# Side-chain swaps in a nanobody against a Duganella DUF1493 protein

The target was a DUF1493 family protein from an unclassified Duganella.

Target sequence: MKNYIWNELENFVRKEVGVFPAKILKRDTSLEDDLDVTGDDSDIFMEKFFGHFQVNVGDFDIDRYFSGEGGGLLGMLTKAILLKNAGKPNKIPLTLGMLEKAIVLKIWDTKQIESGI

Starting nanobody, numbered sequentially along the chain: QVQLVESGGGLVQAGGSLRLSCAASGSISPFIQMGWYRQAPGKQREVVATSNSRGLTNYADSVKGRFTISRDNDKNTVDLQMNNLKPEDTADYYCRAVQLGPDGILEVYWGQGTQVTVSS

Folding the sequences together gives this model.
Amino acid sequence: MKNYIWNELENFVRKEVGVFPAKILKRDTSLEDDLDVTGDDSDIFMEKFFGHFQVNVGDFDIDRYFSGEGGGLLGMLTKAILLKNAGKPNKIPLTLGMLEKAIVLKIWDTKQIESGI
Amino acid sequence: QVQLVESGGGLVQAGGSLRLSCAASGSISPFIQMGWYRQAPGKQREVVATSNSRGLTNYADSVKGRFTISRDNDKNTVDLQMNNLKPEDTADYYCRAVQLGPDGILEVYWGQGTQVTVSS
């Protein structure tokens, strides 16, 4: 079985994020939580991802996956409110496996990307 | 065993039309995406058009407005209507289908290809 897409994706992530060589990247590795891709870096990363792999952006919604707040007072208050509403998470982890699926499909279809379909 | 069989290729004059068809057989699981790729001599294989199981379509910029992809769920086929053909559309055209594997990793299948030649 060829892992060409995974290898190309891993190389892209290490270059764009600056991942330590010893860190192991897995399909369940999260861009924001595990790799600290946040704020303006998340916009830049996703723009480069779609361009590099020529993936149609489809119905991609960056606010679905990234908090957008770096850590200011408003961001801390927003996180505190979300914790108080613990039964209603507002952020879905964007993992490397989801990026791999988007490359295979050549378009971001949120339902297929997130359900493993 | 999944098999994809293309048909409809051939020689056509610039400005003409062709319709490619791909029939899938041997699948237990539904395909989450079907589509068409092409490869001209000396070039990398490129996506032409895709259609997923929910009706979402994607086209290469070079074919938008000229090509139309469609699926027939009853016949398990995917077609590519190619209008206003240009010499640069000359290539081998490959049907591609994608399904979800049992491990959650996508599985890709290719047809044997059909040649399209557009004469000037």
């Amino acid at each position: 079985m060829k892992n060409y897409i995974w290898n190309e994706l891993e190389n892209f992530v290490r270059k764009e994020v600056g991942v330590f060589p010893a860190k192991i990247l897995k399909r369940d590795t999260s861009l924001e939580d595990d790799l600290d891709v946040t704020g303006d870096d998340s916009d830049i990363f996703m723009e480069k991802f779609f361009g590099h792999f020529q993936v149609n952006v489809g119905d991609f919604d960056i606010d679905r996956y990234f908090s957008g707040e770096g850590g200011g007072l408003l961001g801390m208050l927003t996180k505190a409110i979300l914790l108080k509403n613990a039964g209603k998470p507002n952020k879905i982890p964007l993992t490397l496996g989801m990026l791999e699926k988007a490359i295979v499909l050549k378009i971001w279809d949120t339902k297929q990307i997130e359900s493993g379909i | 065993q999944v098999q994809l069989v293309e048909s409809g290729g051939g020689l056509v004059q610039a400005g003409g039309s062709l319709r490619l068809s791909c029939a899938a057989s041997g699948s237990i699981s539904p395909f989450i995406q079907m589509g068409w790729y092409r490869q001209a001599p000396g070039k990398q294989r490129e996506v032409v058009a895709t259609s997923n199981s929910r009706g979402l379509t994607n086209y290469a910029d070079s074919v938008k407005g000229r090509f139309t992809i469609s699926r027939d769920n009853d016949k398990n086929t995917v077609d590519l209507q190619m209008n206003n053909l240009k010499p640069e559309d000359t290539a081998d055209y490959y049907c591609r289908a994608v399904q979800l594997g049992p491990d959650g990793i996508l599985e890709v299948y290719w047809g044997q290809g059909t040649q399209v030649t557009v004469s000037s």

All structures and outcomes here were predicted by computer, and none was checked by experiment.

1. L100R lowered computed binding sharply. Leu100, in the nanobody's CDR3 loop, had only grazed the target's Gly116, and with arginine there the complex could not be modelled reliably. Adding a positive charge near the target's Lys101 may have been the problem.

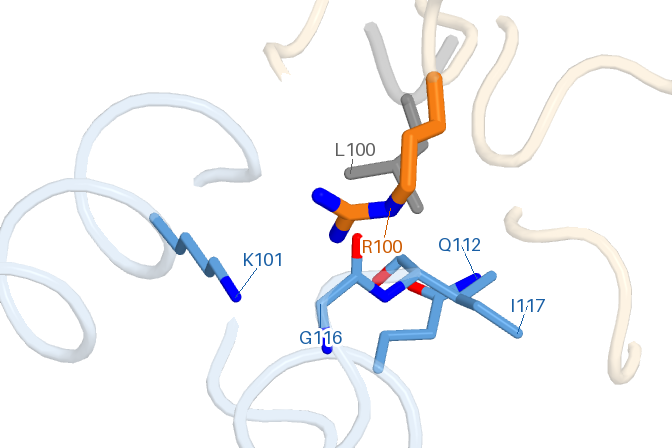
L100R laid onto the earlier design's pose, with the old side chain in gray, the new one in orange, and target residues Lys101, Gln112, Gly116 and Ile117 in blue. The close-ups each come from a single predicted structure, whose polar contacts are dashed; the text counts only contacts that most of the models share.

2. L106E was strongly disfavored by the calculation. This CDR3 leucine had nestled against the target's Lys101, Val104 and Leu105, while the glutamate variant had no dependable placement. A largely greasy patch of helix probably could not compensate for pulling a charged group out of water.

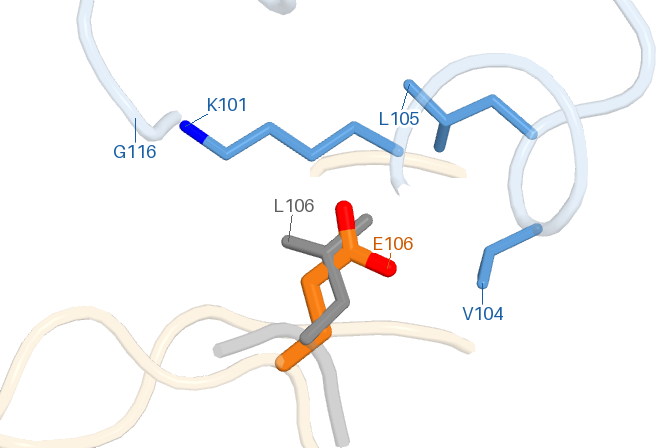
L106E overlaid on the earlier pose, with target residues Lys101, Val104, Leu105 and Gly116.

3. With I105Y, predicted affinity fell. Ile105 in CDR3 had rested against the target's Arg27. The larger tyrosine ring may have fitted less well, although the resulting model was too uncertain to show its contacts.

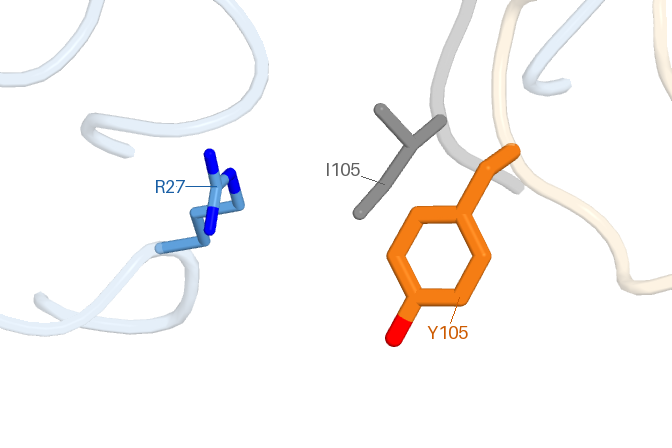
I105Y superimposed on the earlier pose, beside the target's Arg27.

4. The S53Y variant was expected to be a weaker binder. Ser53 in CDR2 had just brushed the target's Gln112, and no trustworthy arrangement emerged with tyrosine. One possibility was that the site lacked room for a ring.

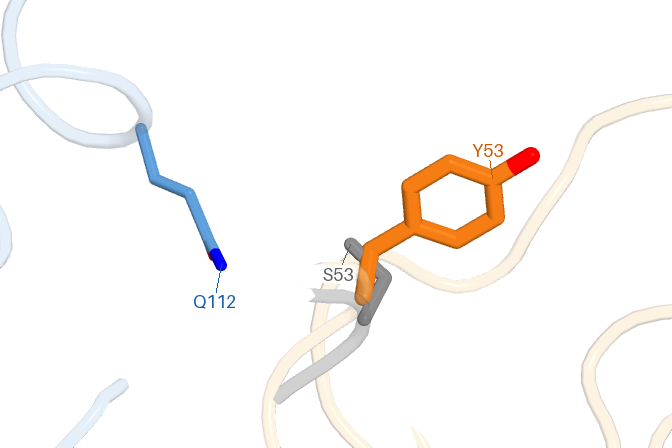
S53Y beside the target's Gln112.

5. R54W sent predicted affinity far down. Arg54 in CDR2 had formed a salt bridge with the target's Asp109 while lying against the similarly charged target residue Lys111. Tryptophan could not keep that bridge and may have been too bulky, but the model left its position unresolved. The starting design remained the running best.

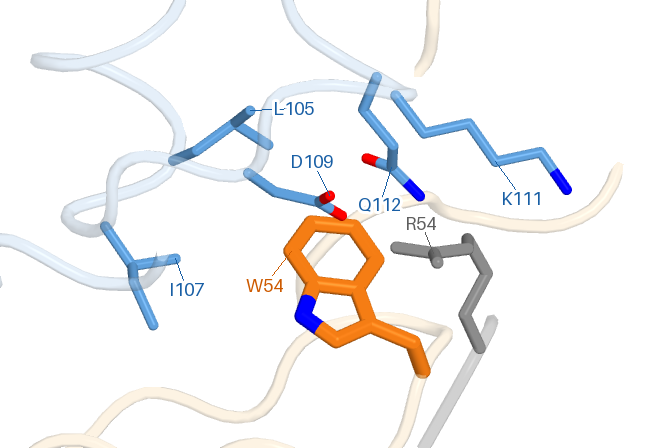
R54W with target residues Leu105, Ile107, Asp109, Lys111 and Gln112.

6. R54Y raised computed binding and became the running best. Tyrosine traded the salt bridge for a hydrogen bond to the target's Asp109 and lay against that residue, Lys111 and Gln112. The nanobody's Leu56 and Asn58 lost some packing. Removing the repulsion from Lys111 plausibly helped, provided the replacement fitted, as tryptophan apparently had not.

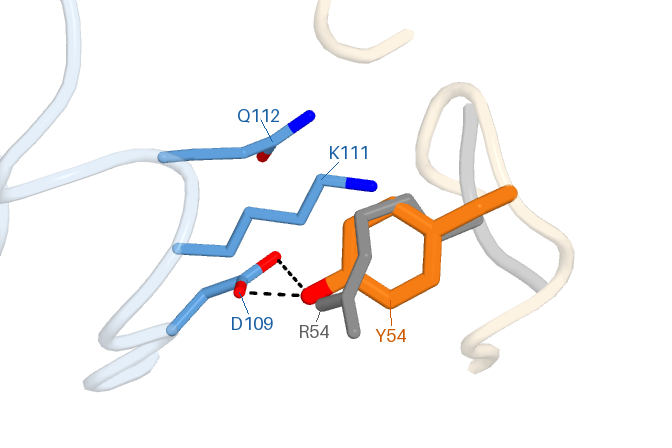
R54Y with the target's Asp109, Lys111 and Gln112.

7. S53D left predicted affinity about level and was not kept. Aspartate turned serine's faint contact with the target's Gln112 into a hydrogen bond. However, the nanobody's Asn52 and Tyr54 stopped packing against Gln112, and its Ile32 came off the target's Leu105, which may have cancelled the gain.

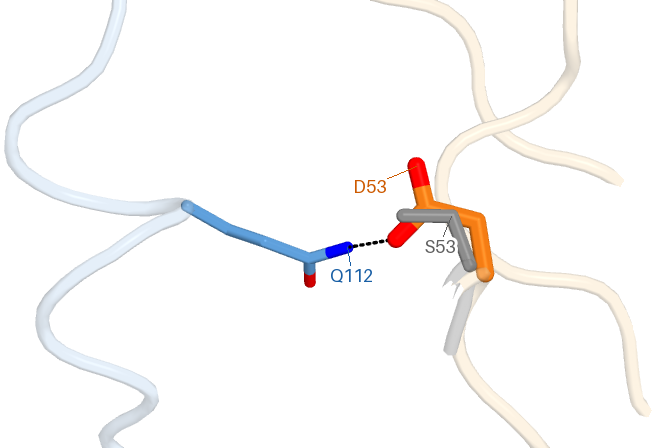
S53D next to the target's Gln112.

8. The calculation favored L100E, which joined R54Y in the running best. Leucine had only skimmed the target's Ser115 and Gly116, whereas glutamate formed a salt bridge with the target's Lys101. The new charge pair seemed to outweigh the loss of packing between the nanobody's Asn52 and the target's Gln112. It also fitted arginine's poor showing at this position.

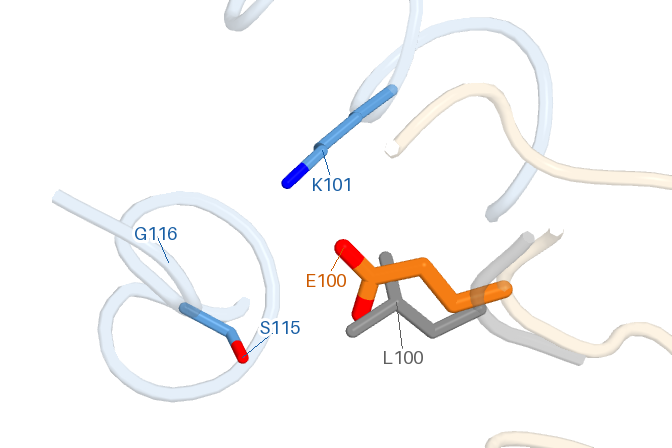
L100E with target residues Lys101, Ser115 and Gly116.

9. After Q33N, computed binding dropped steeply. Gln33 in CDR1 had both packed against the target's Leu105 and hydrogen-bonded to its backbone. Asparagine, with the same amide on a chain one carbon shorter, kept the packing but lost the bond. Reach therefore appeared to be critical, and some new CDR2 packing did not make up the difference.

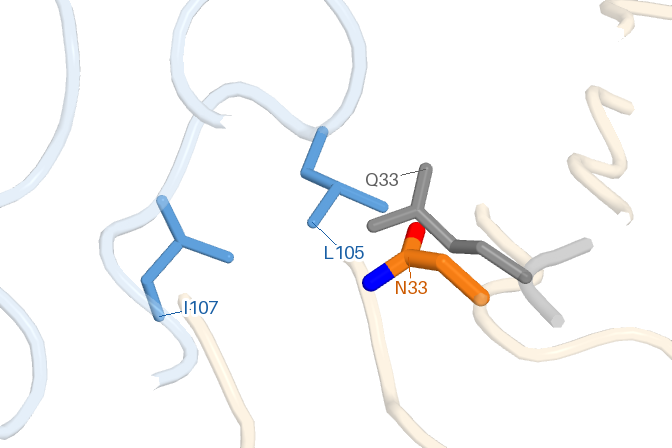
Q33N alongside the target's Leu105 and Ile107.

10. E100H made little difference to predicted affinity, so glutamate stayed. Histidine gave up the bridge to the target's Lys101, instead hydrogen-bonding to the target's Gln112 and touching both it and Ser115. Amid other contact shifts, one set of polar interactions seemed to substitute for another.

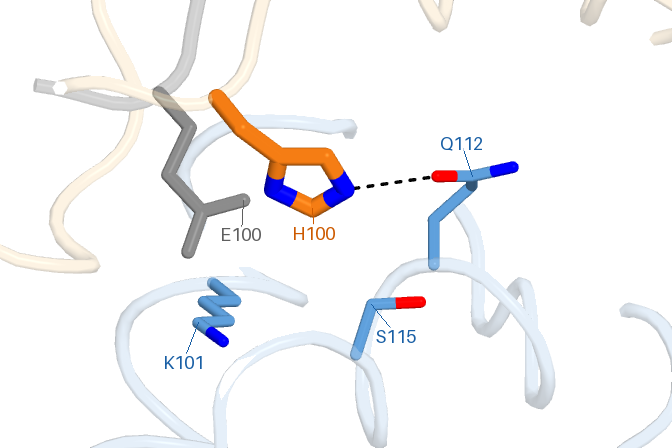
E100H with target residues Lys101, Gln112 and Ser115.

11. I105D was expected to give a weaker binder. In the running best, Ile105 lay against the target's Lys2 and Arg27. Aspartate left Arg27 and formed a salt bridge with Lys2, while the nanobody's Glu107 lost its own bridge to that lysine. The swap apparently just moved a charge pair, at the cost of packing.

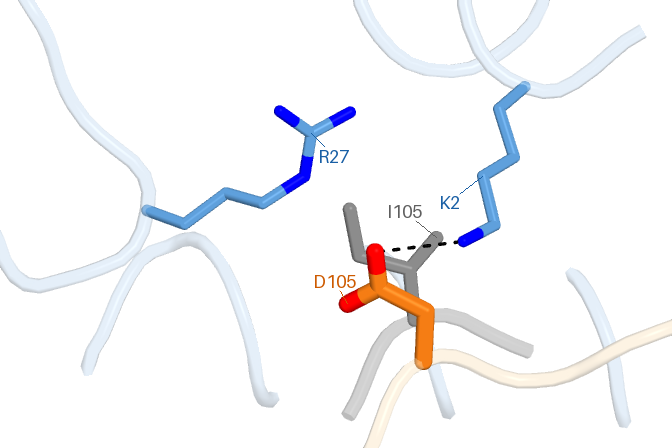
I105D with the target's Lys2 and Arg27.

12. E107G caused a large fall in predicted affinity. Glu107 in CDR3 had packed against the target's Lys2 and paired with its charge, whereas glycine made no lasting contact. The nanobody's Ile105 also shifted from the target's Arg27 to Lys101 and Val104, and its Leu106 lost touch with Lys101. Glycine's flexibility may thus have unsettled the loop as well.

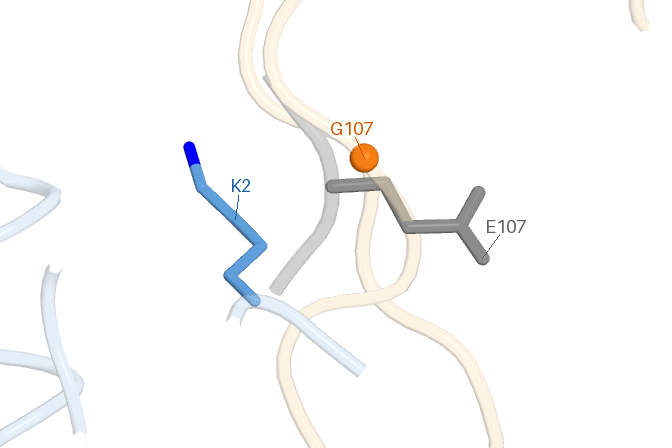
E107G beside the target's Lys2.

13. I105Y, now made on the running best carrying Tyr54 and Glu100, was again disfavored by the calculation. Tyrosine kept isoleucine's contact with the target's Arg27 but not with Lys2, and the nanobody's Val98 came away from the target's Val104. The ring may have nudged CDR3 out of place.

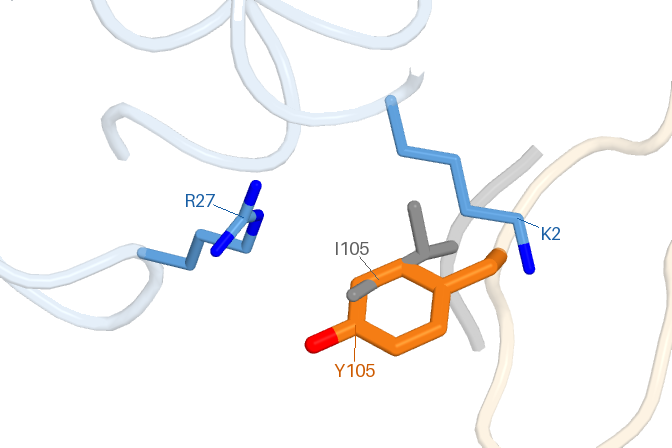
I105Y with target residues Lys2 and Arg27.

14. With I32H, computed binding held roughly steady, and the swap was not retained. Histidine preserved this CDR1 position's backbone hydrogen bond to the target's Gln112, but packed against that glutamine instead of the target's Leu105. Elsewhere, gains and losses in contact appeared to balance.

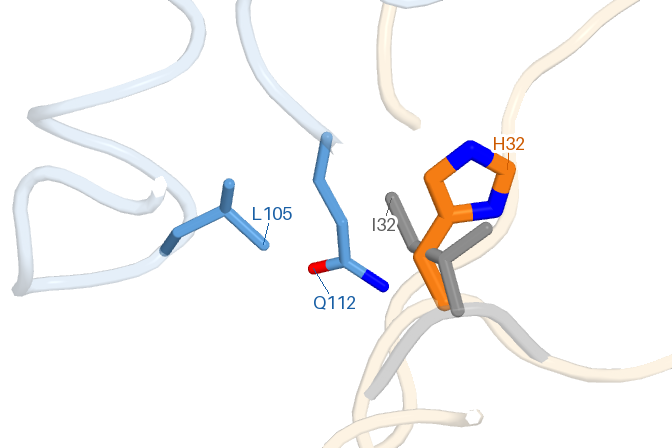
I32H with the target's Leu105 and Gln112.

15. I32V was about neutral in the calculation, leaving isoleucine in place. The smaller valine touched the target's Gln112 but lost the backbone hydrogen bond and the contact with the target's Leu105. Meanwhile, the nanobody's Leu56 regained the target's Ile107. Position 32 seemed fairly tolerant.

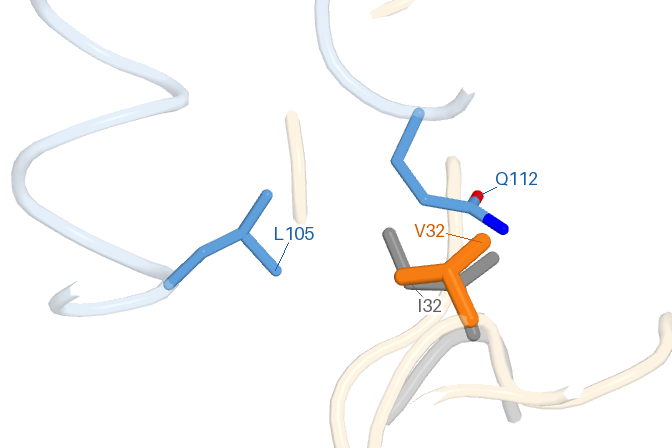
I32V alongside target residues Leu105 and Gln112.

16. Y54N left predicted affinity essentially unchanged, and tyrosine remained in the running best. Asparagine kept the hydrogen bond to the target's Asp109 without packing against Lys111 or Gln112. This suggested that the ring's packing had contributed little to tyrosine's advantage over arginine.

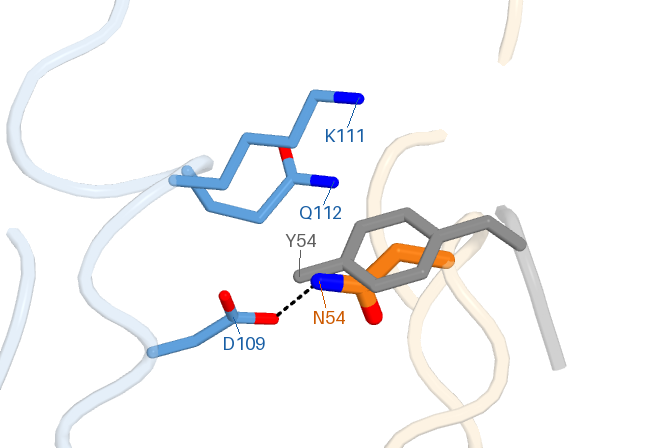
Y54N with the target's Asp109, Lys111 and Gln112.

17. With Y54D, computed binding went up, giving a new running best. The contacts did not readily explain why. Aspartate lost tyrosine's hydrogen bond and packing, and sat near the like charge of the target's Asp109. The nanobody's Leu56 regained the target's Ile107, but its Ile105 and Glu107 both let go of the target's Lys2. Longer-range attraction to the target's Lys111 was conceivable, though no salt bridge appeared.

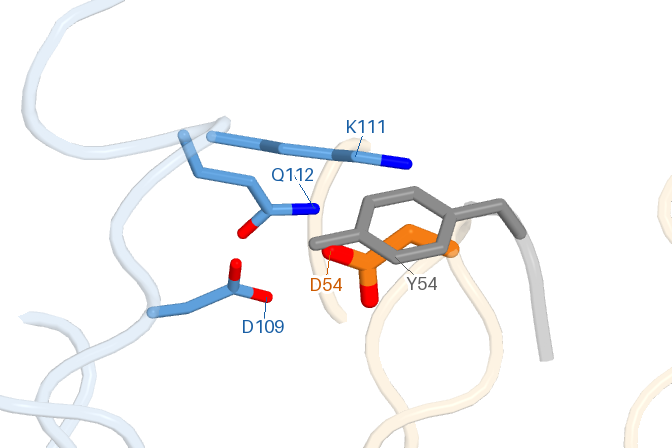
Y54D with target residues Asp109, Lys111 and Gln112.

18. L56I scarcely moved predicted affinity and was not carried forward. Leu56 in CDR2 had lain against the target's Ile107 and Asp109, while isoleucine reached only Asp109. The Ile107 contact, which had come and gone in other variants, seemed dispensable.

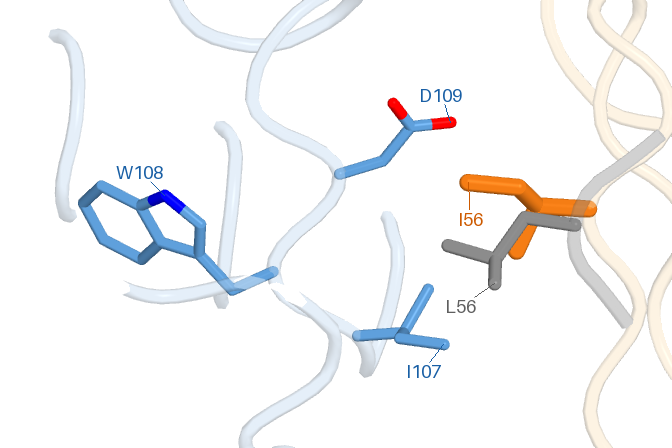
L56I beside the target's Ile107, Trp108 and Asp109.

The best design overall was variant 17, which differed from the start by R54D+L100E. It was expected to be a much stronger binder than the starting nanobody, and its interface was modelled with confidence.

Final sequence: QVQLVESGGGLVQAGGSLRLSCAASGSISPFIQMGWYRQAPGKQREVVATSNSDGLTNYADSVKGRFTISRDNDKNTVDLQMNNLKPEDTADYYCRAVQEGPDGILEVYWGQGTQVTVSS

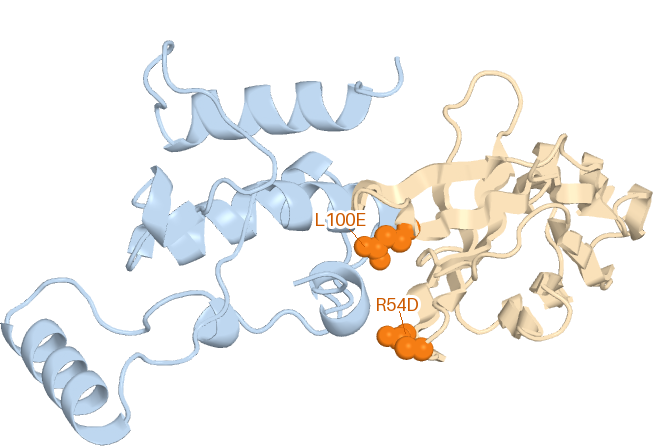
The whole final complex, with the target in pale blue, the nanobody in pale orange, and the side chains changed by R54D+L100E as orange spheres.

The predictions favored a binder that gripped the target helix carrying Lys101, Val104 and Leu105. The nanobody's Leu106 and Val98 supplied hydrophobic packing there, while its Gln33 and Arg96 hydrogen-bonded to the backbone, although Val98 and Arg96 were never varied. Nanobody position 100 did best with glutamate facing the target's Lys101, or about equally with histidine reaching the target's Gln112. At nanobody position 105, isoleucine against the target's Arg27 was preferred to tyrosine or aspartate.

In CDR2, Asn52 and Asn58, also never varied, hydrogen-bonded to the target's Asp109 and Asn56 respectively. Nanobody position 54 favored aspartate, followed by tyrosine or asparagine, then arginine. Positions 32 and 56 tolerated the swaps tried.

The nanobody changes that the predictions most strongly disfavored were shortening Gln33, placing tryptophan at 54, putting arginine at 100, replacing Leu106 with an acid, and reducing Glu107 to glycine, even though that glutamate's salt bridge was absent from the final model. Tyrosine at 53 carried a smaller but clear predicted cost.